# Fitting a minibinder to a tetratricopeptide repeat protein

How does a small protein hold on to a surface that mixes oily side chains, exposed backbone and charges of both signs? Covering the oily parts releases water, which is favorable, but any polar group buried along the way needs a new partner. That is the problem posed by this site on a tetratricopeptide repeat protein from Pseudomonadota.

The target sequence, which may be a single domain: MLWLALLASQAAPSSPCQYDRARLLALDQNAFDQDMTGGWRKLEEDGCEAEAADLVRDWRVAHNARDSILFWHEGQLRADLGQTEKAIALFRQSYKSVKQDHGMGWNFYVDGTIAFLRRDHAAFDAAKTKLAALPRPANFTFEGPDGKPVPVKWPLNMNVLEGLSRCWDKSYKIAYACATPLMRIKAPDPK

The starting binder, 88 residues long: MSFKLLKNKNKPDEKSVEAKMEGEDAIEKLYSFKRLFELRKLLGEADPNFEADVFLFFEGDSFVLRVTIPKASKKLVKTVKDFFESLK

The predicted pose of the binder on its target:
Amino acid sequence: MLWLALLASQAAPSSPCQYDRARLLALDQNAFDQDMTGGWRKLEEDGCEAEAADLVRDWRVAHNARDSILFWHEGQLRADLGQTEKAIALFRQSYKSVKQDHGMGWNFYVDGTIAFLRRDHAAFDAAKTKLAALPRPANFTFEGPDGKPVPVKWPLNMNVLEGLSRCWDKSYKIAYACATPLMRIKAPDPK
Amino acid sequence: MSFKLLKNKNKPDEKSVEAKMEGEDAIEKLYSFKRLFELRKLLGEADPNFEADVFLFFEGDSFVLRVTIPKASKKLVKTVKDFFESLK
Repeated sequence: MLWLALLASQAAPSSPCQYDRARLLALDQNAFDQDMTGGWRKLEEDGCEAEAADLVRDWRVAHNARDSILFWHEGQLRADLGQTEKAIALFRQSYKSVKQDHGMGWNFYVDGTIAFLRRDHAAFDAAKTKLAALPRPANFTFEGPDGKPVPVKWPLNMNVLEGLSRCWDKSYKIAYACATPLMRIKAPDPK
Repeated sequence: MSFKLLKNKNKPDEKSVEAKMEGEDAIEKLYSFKRLFELRKLLGEADPNFEADVFLFFEGDSFVLRVTIPKASKKLVKTVKDFFESLK
């Protein structure tokens, strides 16, 4: 019996989340944040979300970087990890000026995301209403099956907020995956 | 433009391919995706029973087009990747 207990105690694997920290911190911002096969995204893909979040933070600090997208990406990782107050603080740093927003409703989407994390239905509904009121850009269309333009569903990110609403009682990680598709496509019916 | 393959541990058959466009002219670049019906044709040739969900996100100053395939195959995933690559 003593021998079986000793064998069981040696089975725990070490974390697979080792990475070359010096190399990743030396990357420029595009290679670090936008390379879909490297940077922090490789850690996320491997299930190492905590390490990815800390690496994004450390990269921002090491480079004195203040770009909105870096705060948003770290915020999403923190939200996925259930680090709600850290995520909210980071999302608040991703706001844009009205000019930088280009009428796309980014700040309303951020407000809705924060309201979800705070479980604040009233603030969430207000954010959705403001986002829904955005004017549609005239050239925001896809080509239809007859070769004529069809509208892209407007506004952007409303589908994410609708998903958060539908999955209100879930974690951010699960509820973010509840986003409604722009469209469902299938093979054409046999002719 | 950059691409990402996404996996879902809760749905092991599901794969997603994302294309990300950024910059001031990203809205004009959305015209490169108005050929979504050509992608439907290509996917149908790869698997006559395919289903896929198309998502469009505004993420910071980027547009993200994501195609999610609930019953993915290597051929379907490659078809989406090749289609996105052809838009460059």

All structures here are computer models, and the binding effects are predicted from them rather than measured. Each trial makes one or more swaps in the best design so far, called the reference. Swaps always refer to binder residues.

## 1. Ala52→Gly and Phe63→Glu

With Ala52→Gly and Phe63→Glu, the design is predicted to be a weaker binder than the reference. In the binder's third strand, Ala52 pairs its backbone with target Ile185 and rests against it. Phe63, in the fourth strand, contacts target Met104 and Leu156.

The variant cannot be placed reliably on the target. Glycine may loosen the strand, and glutamate brings charge to an oily patch, but either could be responsible.

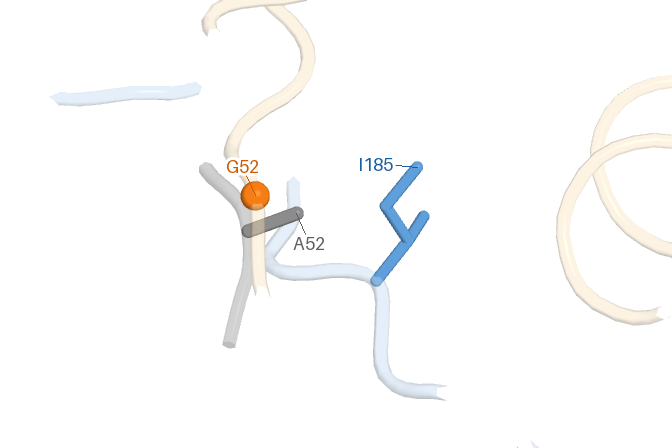
Ala52→Gly beside target Ile185, with the old side chain in gray, the new in orange and target residues in blue. In every panel, a dashed line is a polar contact in that particular model; some don't hold up in repeat predictions, and the text doesn't count them.

## 2. Arg40→Asn

For Arg40→Asn, the computed result is parity with the reference, which stays in place. From the binder's second helix, Arg40 lies along target Ile185, Lys186 and Pro188. The shorter asparagine only grazes that region, suggesting that the arginine's packing adds little here.

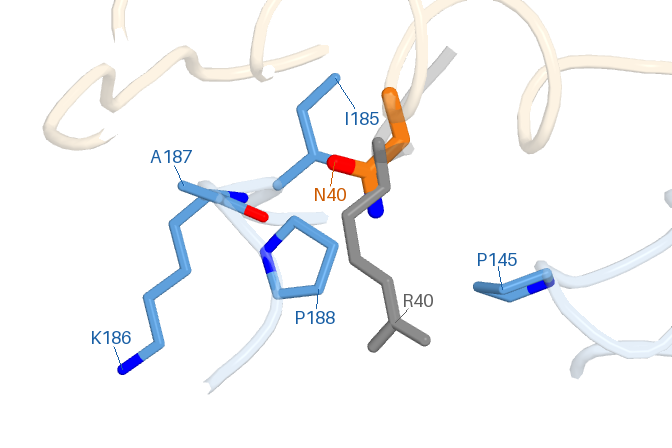
Arg40→Asn with target Pro145, Ile185, Lys186, Ala187 and Pro188.

## 3. Glu22→His and Leu36→Met

The change is Glu22→His with Leu36→Met, and the predicted verdict is destabilizing for binding. The binder's Glu22 sits in a loop, just within reach of target Asn30 and Gln34, while its second helix presses Leu36 against target Phe142 and Met183.

No dependable arrangement emerges for the variant. Flexible methionine may fit less snugly than branched leucine, though losing the loop's negative charge could also matter.

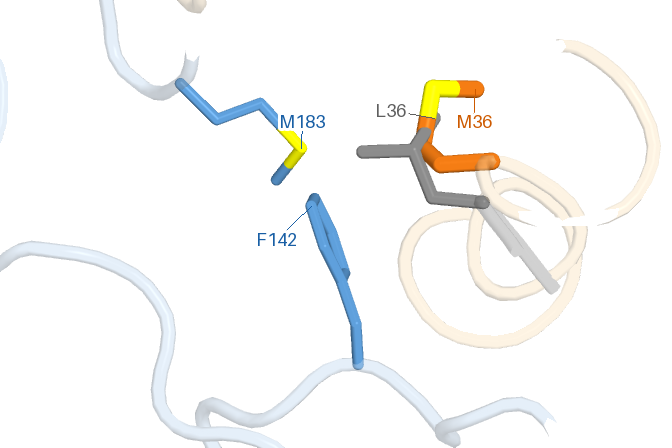
Leu36→Met with target Phe142 and Met183.

## 4. Phe58→Gln

Modelled binding with Phe58→Gln worsens sharply. On the binder's third strand, Phe58 sets its ring against target Met104, Trp106 and Leu156, and its backbone hydrogen-bonds to target Asn157.

The model leaves the new contacts uncertain. A polar amide is probably a poor cover for this hydrophobic cluster, at least with the rest of the binder unchanged.

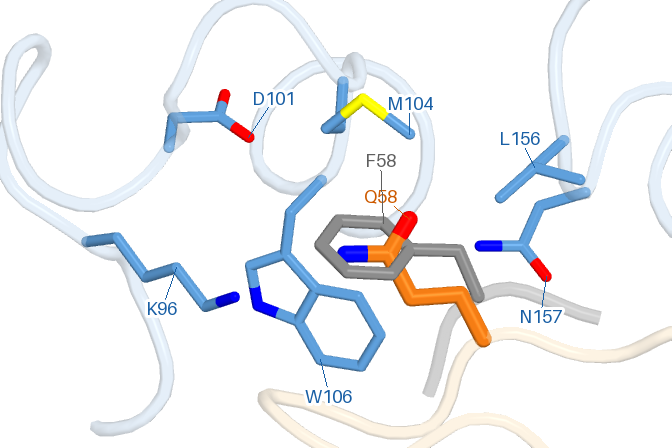
Phe58→Gln with target Met104, Trp106, Leu156 and Asn157.

## 5. Phe55→Val

The sequence containing Phe55→Val is expected to bind far more loosely. Phe55, also on the binder's third strand, spans target Ala179, Thr180 and Pro181, and the variant has no trustworthy bound position. Valine is hydrophobic and suits strands, so the likely shortfall is the broad aromatic face, a good partner for proline.

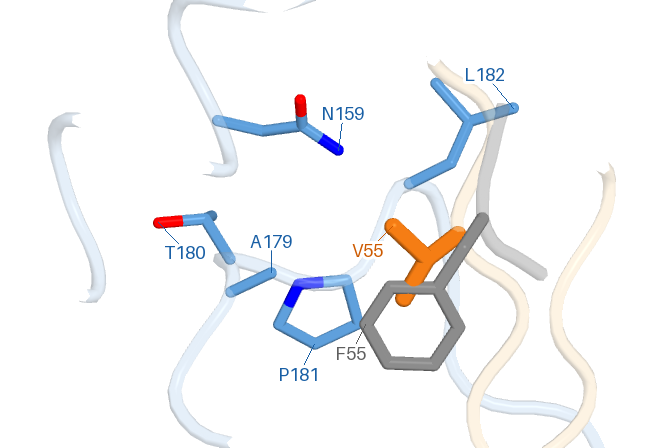
Phe55→Val with target Ala179, Thr180 and Pro181.

## 6. Glu22→Lys

Glu22→Lys makes a predicted weaker binder than the reference. The loop glutamate only skims target Asn30 and Gln34, and the variant's placement is unresolved, so contacts do not explain the loss. Reversing the charge may disturb longer-range electrostatics or the binder's own fold.

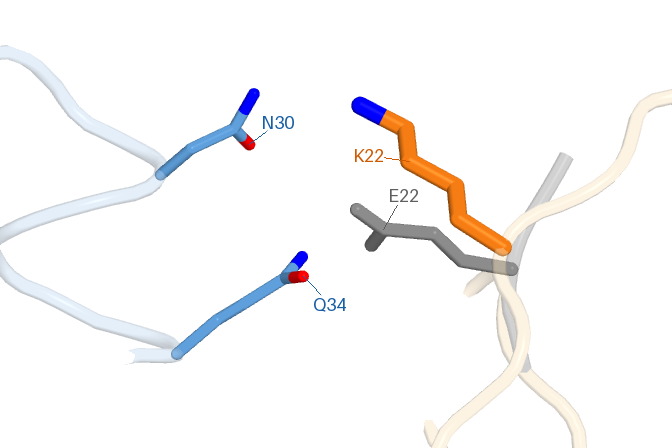
Glu22→Lys with target Asn30 and Gln34.

## 7. Ala52→Leu and Phe58→Gln

For Ala52→Leu with Phe58→Gln, computed binding comes out about level, and the reference is kept. Leu52 retains alanine's backbone pairing and packing with target Ile185. Gln58 still meets target Leu156 and bonds through its backbone to Asn157, but gives up Met104 and Trp106.

Since Phe58→Gln alone fares much worse, leucine appears to compensate, though its own contacts do not show how. Elsewhere, binder Asp61 gains a salt bridge to target Lys96, while contacts with target Asn139, Phe140 and Glu143 thin out.

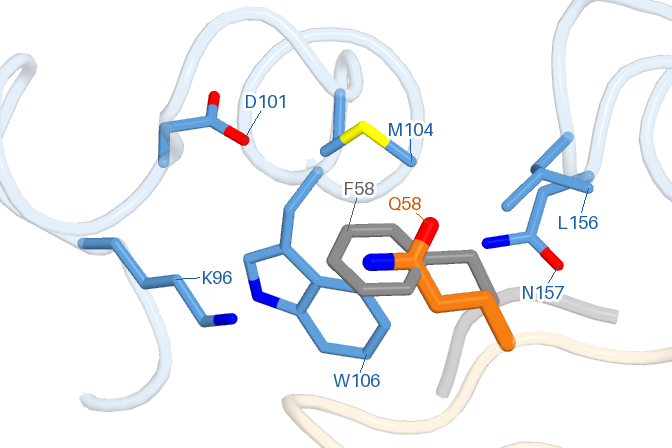
Phe58→Gln with target Lys96, Met104, Trp106, Leu156 and Asn157.

## 8. Tyr31→Phe

Tyr31→Phe is predicted to stabilize binding, and the variant becomes the reference. In a binder loop, Tyr31 leans on target Asn139 and hydrogen-bonds to its backbone. Without the hydroxyl, the ring settles against target Phe142 instead.

This aromatic pairing may be worth more than a hydrogen bond that water can replace. The wider interface shifts too: binder Ser2 gains a hydrogen bond to target Gln34, and binder Lys34 loses its backbone bond to target Glu143.

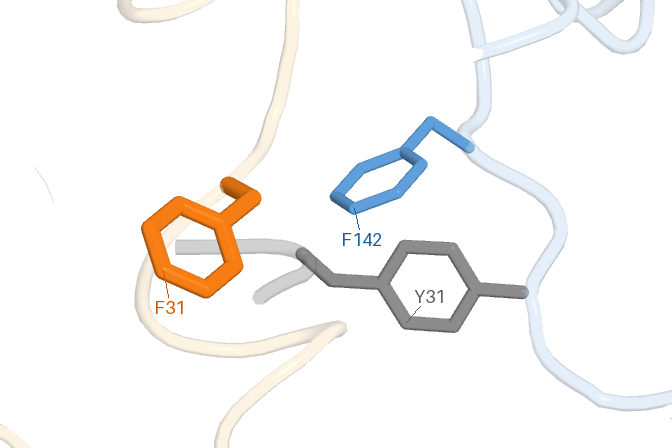
Tyr31→Phe beside target Phe142, with the old binder laid onto the new pose.

## 9. Arg40→Lys and Phe55→Asp

With Arg40→Lys and Phe55→Asp, predicted binding falls steeply. In the reference, Arg40 hydrogen-bonds to the backbone of target Lys186 and touches Pro188, while binder Phe55 covers target Ala179 through Pro181.

The variant yields no convincing complex. Aspartate is the likelier culprit, since it replaces a ring with a small charged group at a position already sensitive to valine, but lysine's share is not isolated.

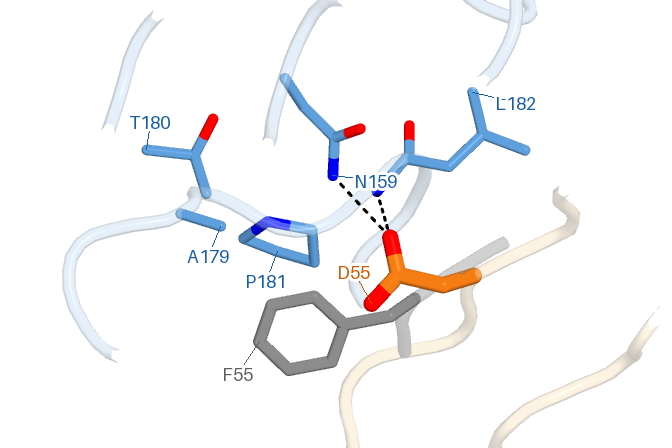
Phe55→Asp with target Ala179, Thr180 and Pro181.

## 10. Ser2→Leu and Phe63→Trp

The sequence carrying Ser2→Leu and Phe63→Trp is modelled as binding much more loosely. Ser2, on the binder's first strand, hydrogen-bonds to target Gln34, and binder Phe63 sits against target Met104 and Leu156.

Leucine's side chain cannot make that bond, and tryptophan may be too bulky for the space. Without a reliable structure, both explanations remain open.

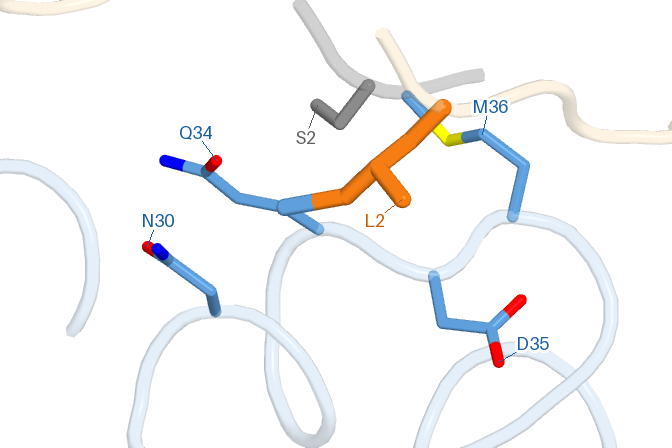
Ser2→Leu with target Asn30, Gln34, Asp35 and Met36.

## 11. Phe31→Asn and Arg40→Leu

Together, Phe31→Asn and Arg40→Leu underperform the reference in predicted binding. Asn31 gives up the ring's contact with target Phe142 and merely brushes Asn139, Thr141 and Glu143. Binder Leu40 rests on target Ile185 but lacks arginine's bond to the Lys186 backbone.

Position 40 tolerates asparagine in trial 2, which points tentatively to the missing ring as the larger cost.

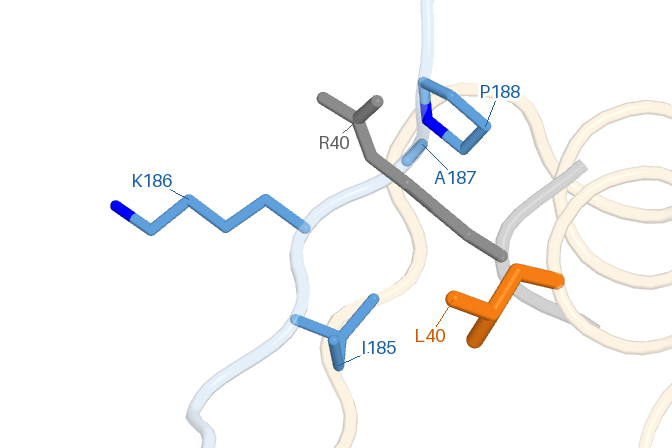
Arg40→Leu with target Ile185, Lys186, Ala187 and Pro188.

## 12. Lys4→Val and Phe58→Met

Lys4→Val with Phe58→Met gives a predicted stronger binder, and both swaps carry forward. On the binder's first strand, Lys4 holds a positive charge close to target Arg41. Valine removes that repulsion, keeps the contact and also reaches target Met36.

Binder Met58 preserves the contacts with target Met104, Leu156 and Asn157 and adds Trp106, which phenylalanine no longer covers in the reference. A flexible hydrophobic chain may mold well to this cluster, but either swap could supply the gain.

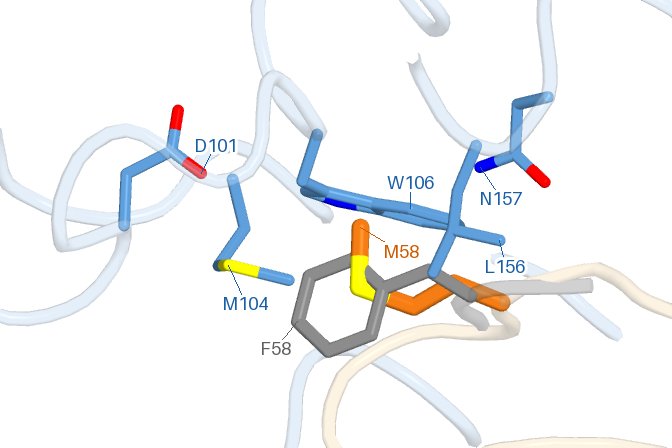
Phe58→Met with target Met104, Trp106, Leu156 and Asn157.

## 13. Leu5→Gly and Phe50→Leu

For Leu5→Gly with Phe50→Leu, the computed result is a large loss. Glycine removes the first strand's leucine contact with target Met36 and may make that strand floppier. In a binder loop, Phe50 lies across target Ile185, Lys186 and Ala187; leucine loses this packing, though it makes a backbone hydrogen bond with Ala187.

Binder Ala52 also stops packing against target Ile185. The new bond apparently cannot offset the combined losses.

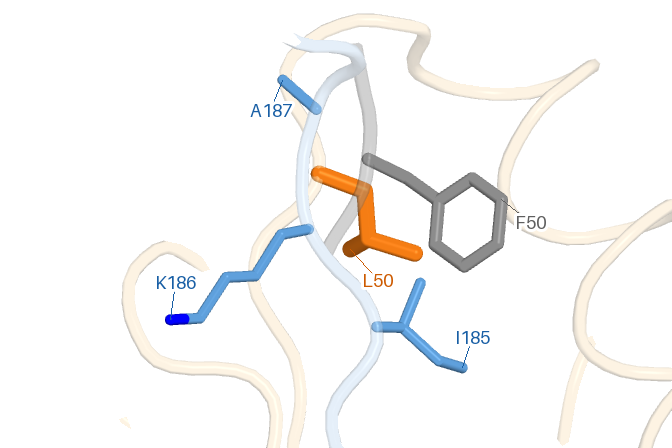
Phe50→Leu with target Ile185, Lys186 and Ala187.

## 14. Glu59→Ala

Predicted binding with Glu59→Ala holds, and the reference is unchanged. At the end of the binder's third strand, Glu59 hydrogen-bonds to target His73, whereas alanine makes only glancing contact with target Ile69 and Trp106. The bond may do little more than repay the cost of taking water away from the carboxylate.

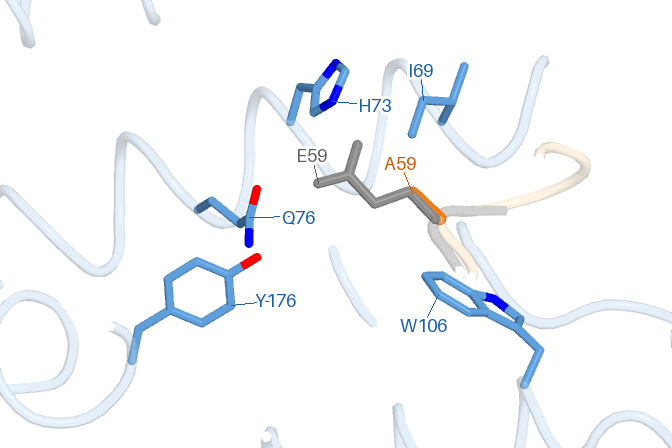
Glu59→Ala with target Ile69, His73 and Trp106.

## 15. Leu43→Phe

The computed verdict on Leu43→Phe is destabilizing for binding. Leu43, in the binder's second helix, scarcely reaches target Ile185, and phenylalanine finds no consistent partner on the target. Binder Ser32 also loses touch with target Glu143. The local contacts explain little, though the larger ring might disturb how the helix sits within the binder.

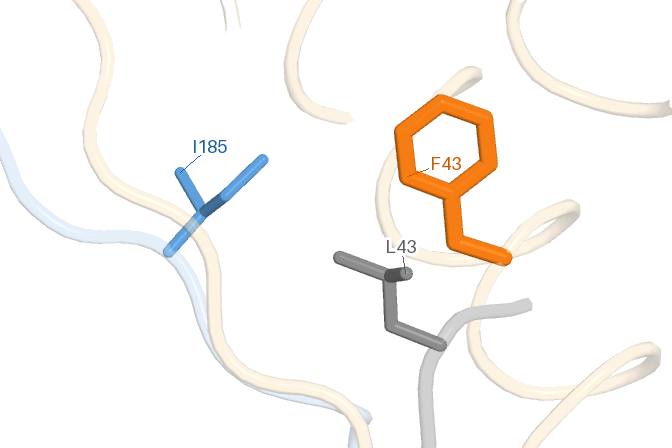
Leu43→Phe with target Ile185.

## 16. Phe3→Ile and Ile27→Gly

Modelled binding with Phe3→Ile and Ile27→Gly improves, making this the new reference. Position 3, on the first strand, stays at the fringe of target Gln34 and Met36. In the first helix, glycine surrenders isoleucine's packing against target Phe140 and Phe142.

Binder Phe33 gains contact with target Val152, but binder Met58 and Phe63 lose target Trp106 and Met104, respectively. These contacts do not readily explain the gain. Removing bulk may let the binder settle differently, and neither swap can be credited alone.

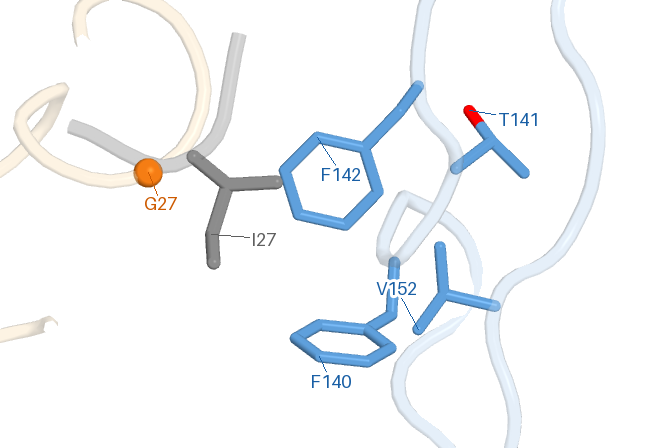
Ile27→Gly with target Phe140, Thr141, Phe142 and Val152.

## 17. Ser32→Ile and Asp61→Gln

The sequence containing Ser32→Ile and Asp61→Gln is expected to bind far less tightly. Both positions lie in binder loops. Ser32 nestles against target Glu143, where isoleucine makes no lasting contact. Binder Asp61 forms a salt bridge with target Lys96, which neutral glutamine cannot reproduce.

Binder Phe31 also comes away from target Phe142 and Leu182, and binder Lys7 loses its salt bridge to target Glu45. Lost charge pairing and a displaced loop could both contribute.

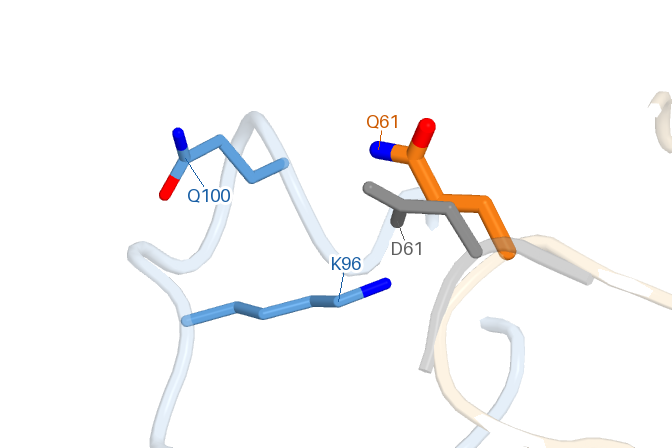
Asp61→Gln with target Lys96 and Gln100.

## What this target wants from a binder

The best design is the one from trial 16, predicted to bind far better than the start. It carries Phe3→Ile, Lys4→Val, Ile27→Gly, Tyr31→Phe and Phe58→Met.

Its sequence: MSIVLLKNKNKPDEKSVEAKMEGEDAGEKLFSFKRLFELRKLLGEADPNFEADVFLFMEGDSFVLRVTIPKASKKLVKTVKDFFESLK

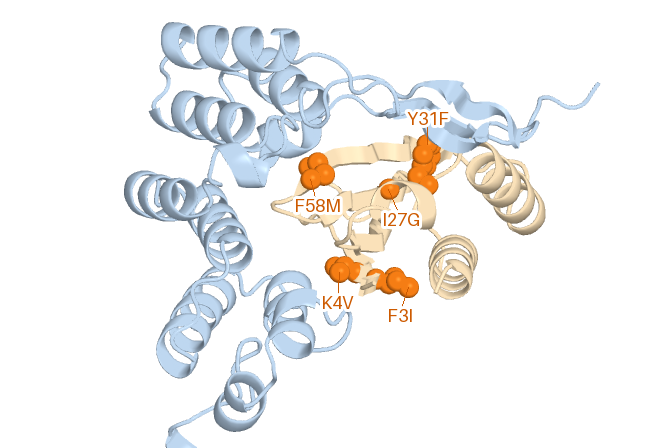
The final complex, with the target in pale blue, the binder in pale orange and side chains that differ from the start as orange spheres.

The predictions favor an interface built around the binder's third strand, where Ala52 and Val54 pair with the backbone of target Leu182, Met183 and Ile185. Around it, they favor phenylalanine at binder position 55 over target Pro181 and at position 31 against target Phe142. Position 58 suits a sizeable hydrophobic residue, methionine or phenylalanine, beside target Leu156. Glutamine there breaks even only alongside binder Leu52.

Paired swaps give more tentative support for keeping the binder's hydrophobic Leu36, Phe50 and Phe63, its small polar Ser2 and Ser32, and its acidic Asp61 opposite target Lys96. They also favor an uncharged position 4 near target Arg41, and the smaller pair at positions 3 and 27. Positions 40 and 59 look more forgiving.

The models argue against shrinking the ring at binder position 55, adding bulk at 43 or reversing the charge at 22. More broadly, they favor keeping the target's oily patches covered with nonpolar side chains that fit, and saving charges for places with an opposite charge to meet them.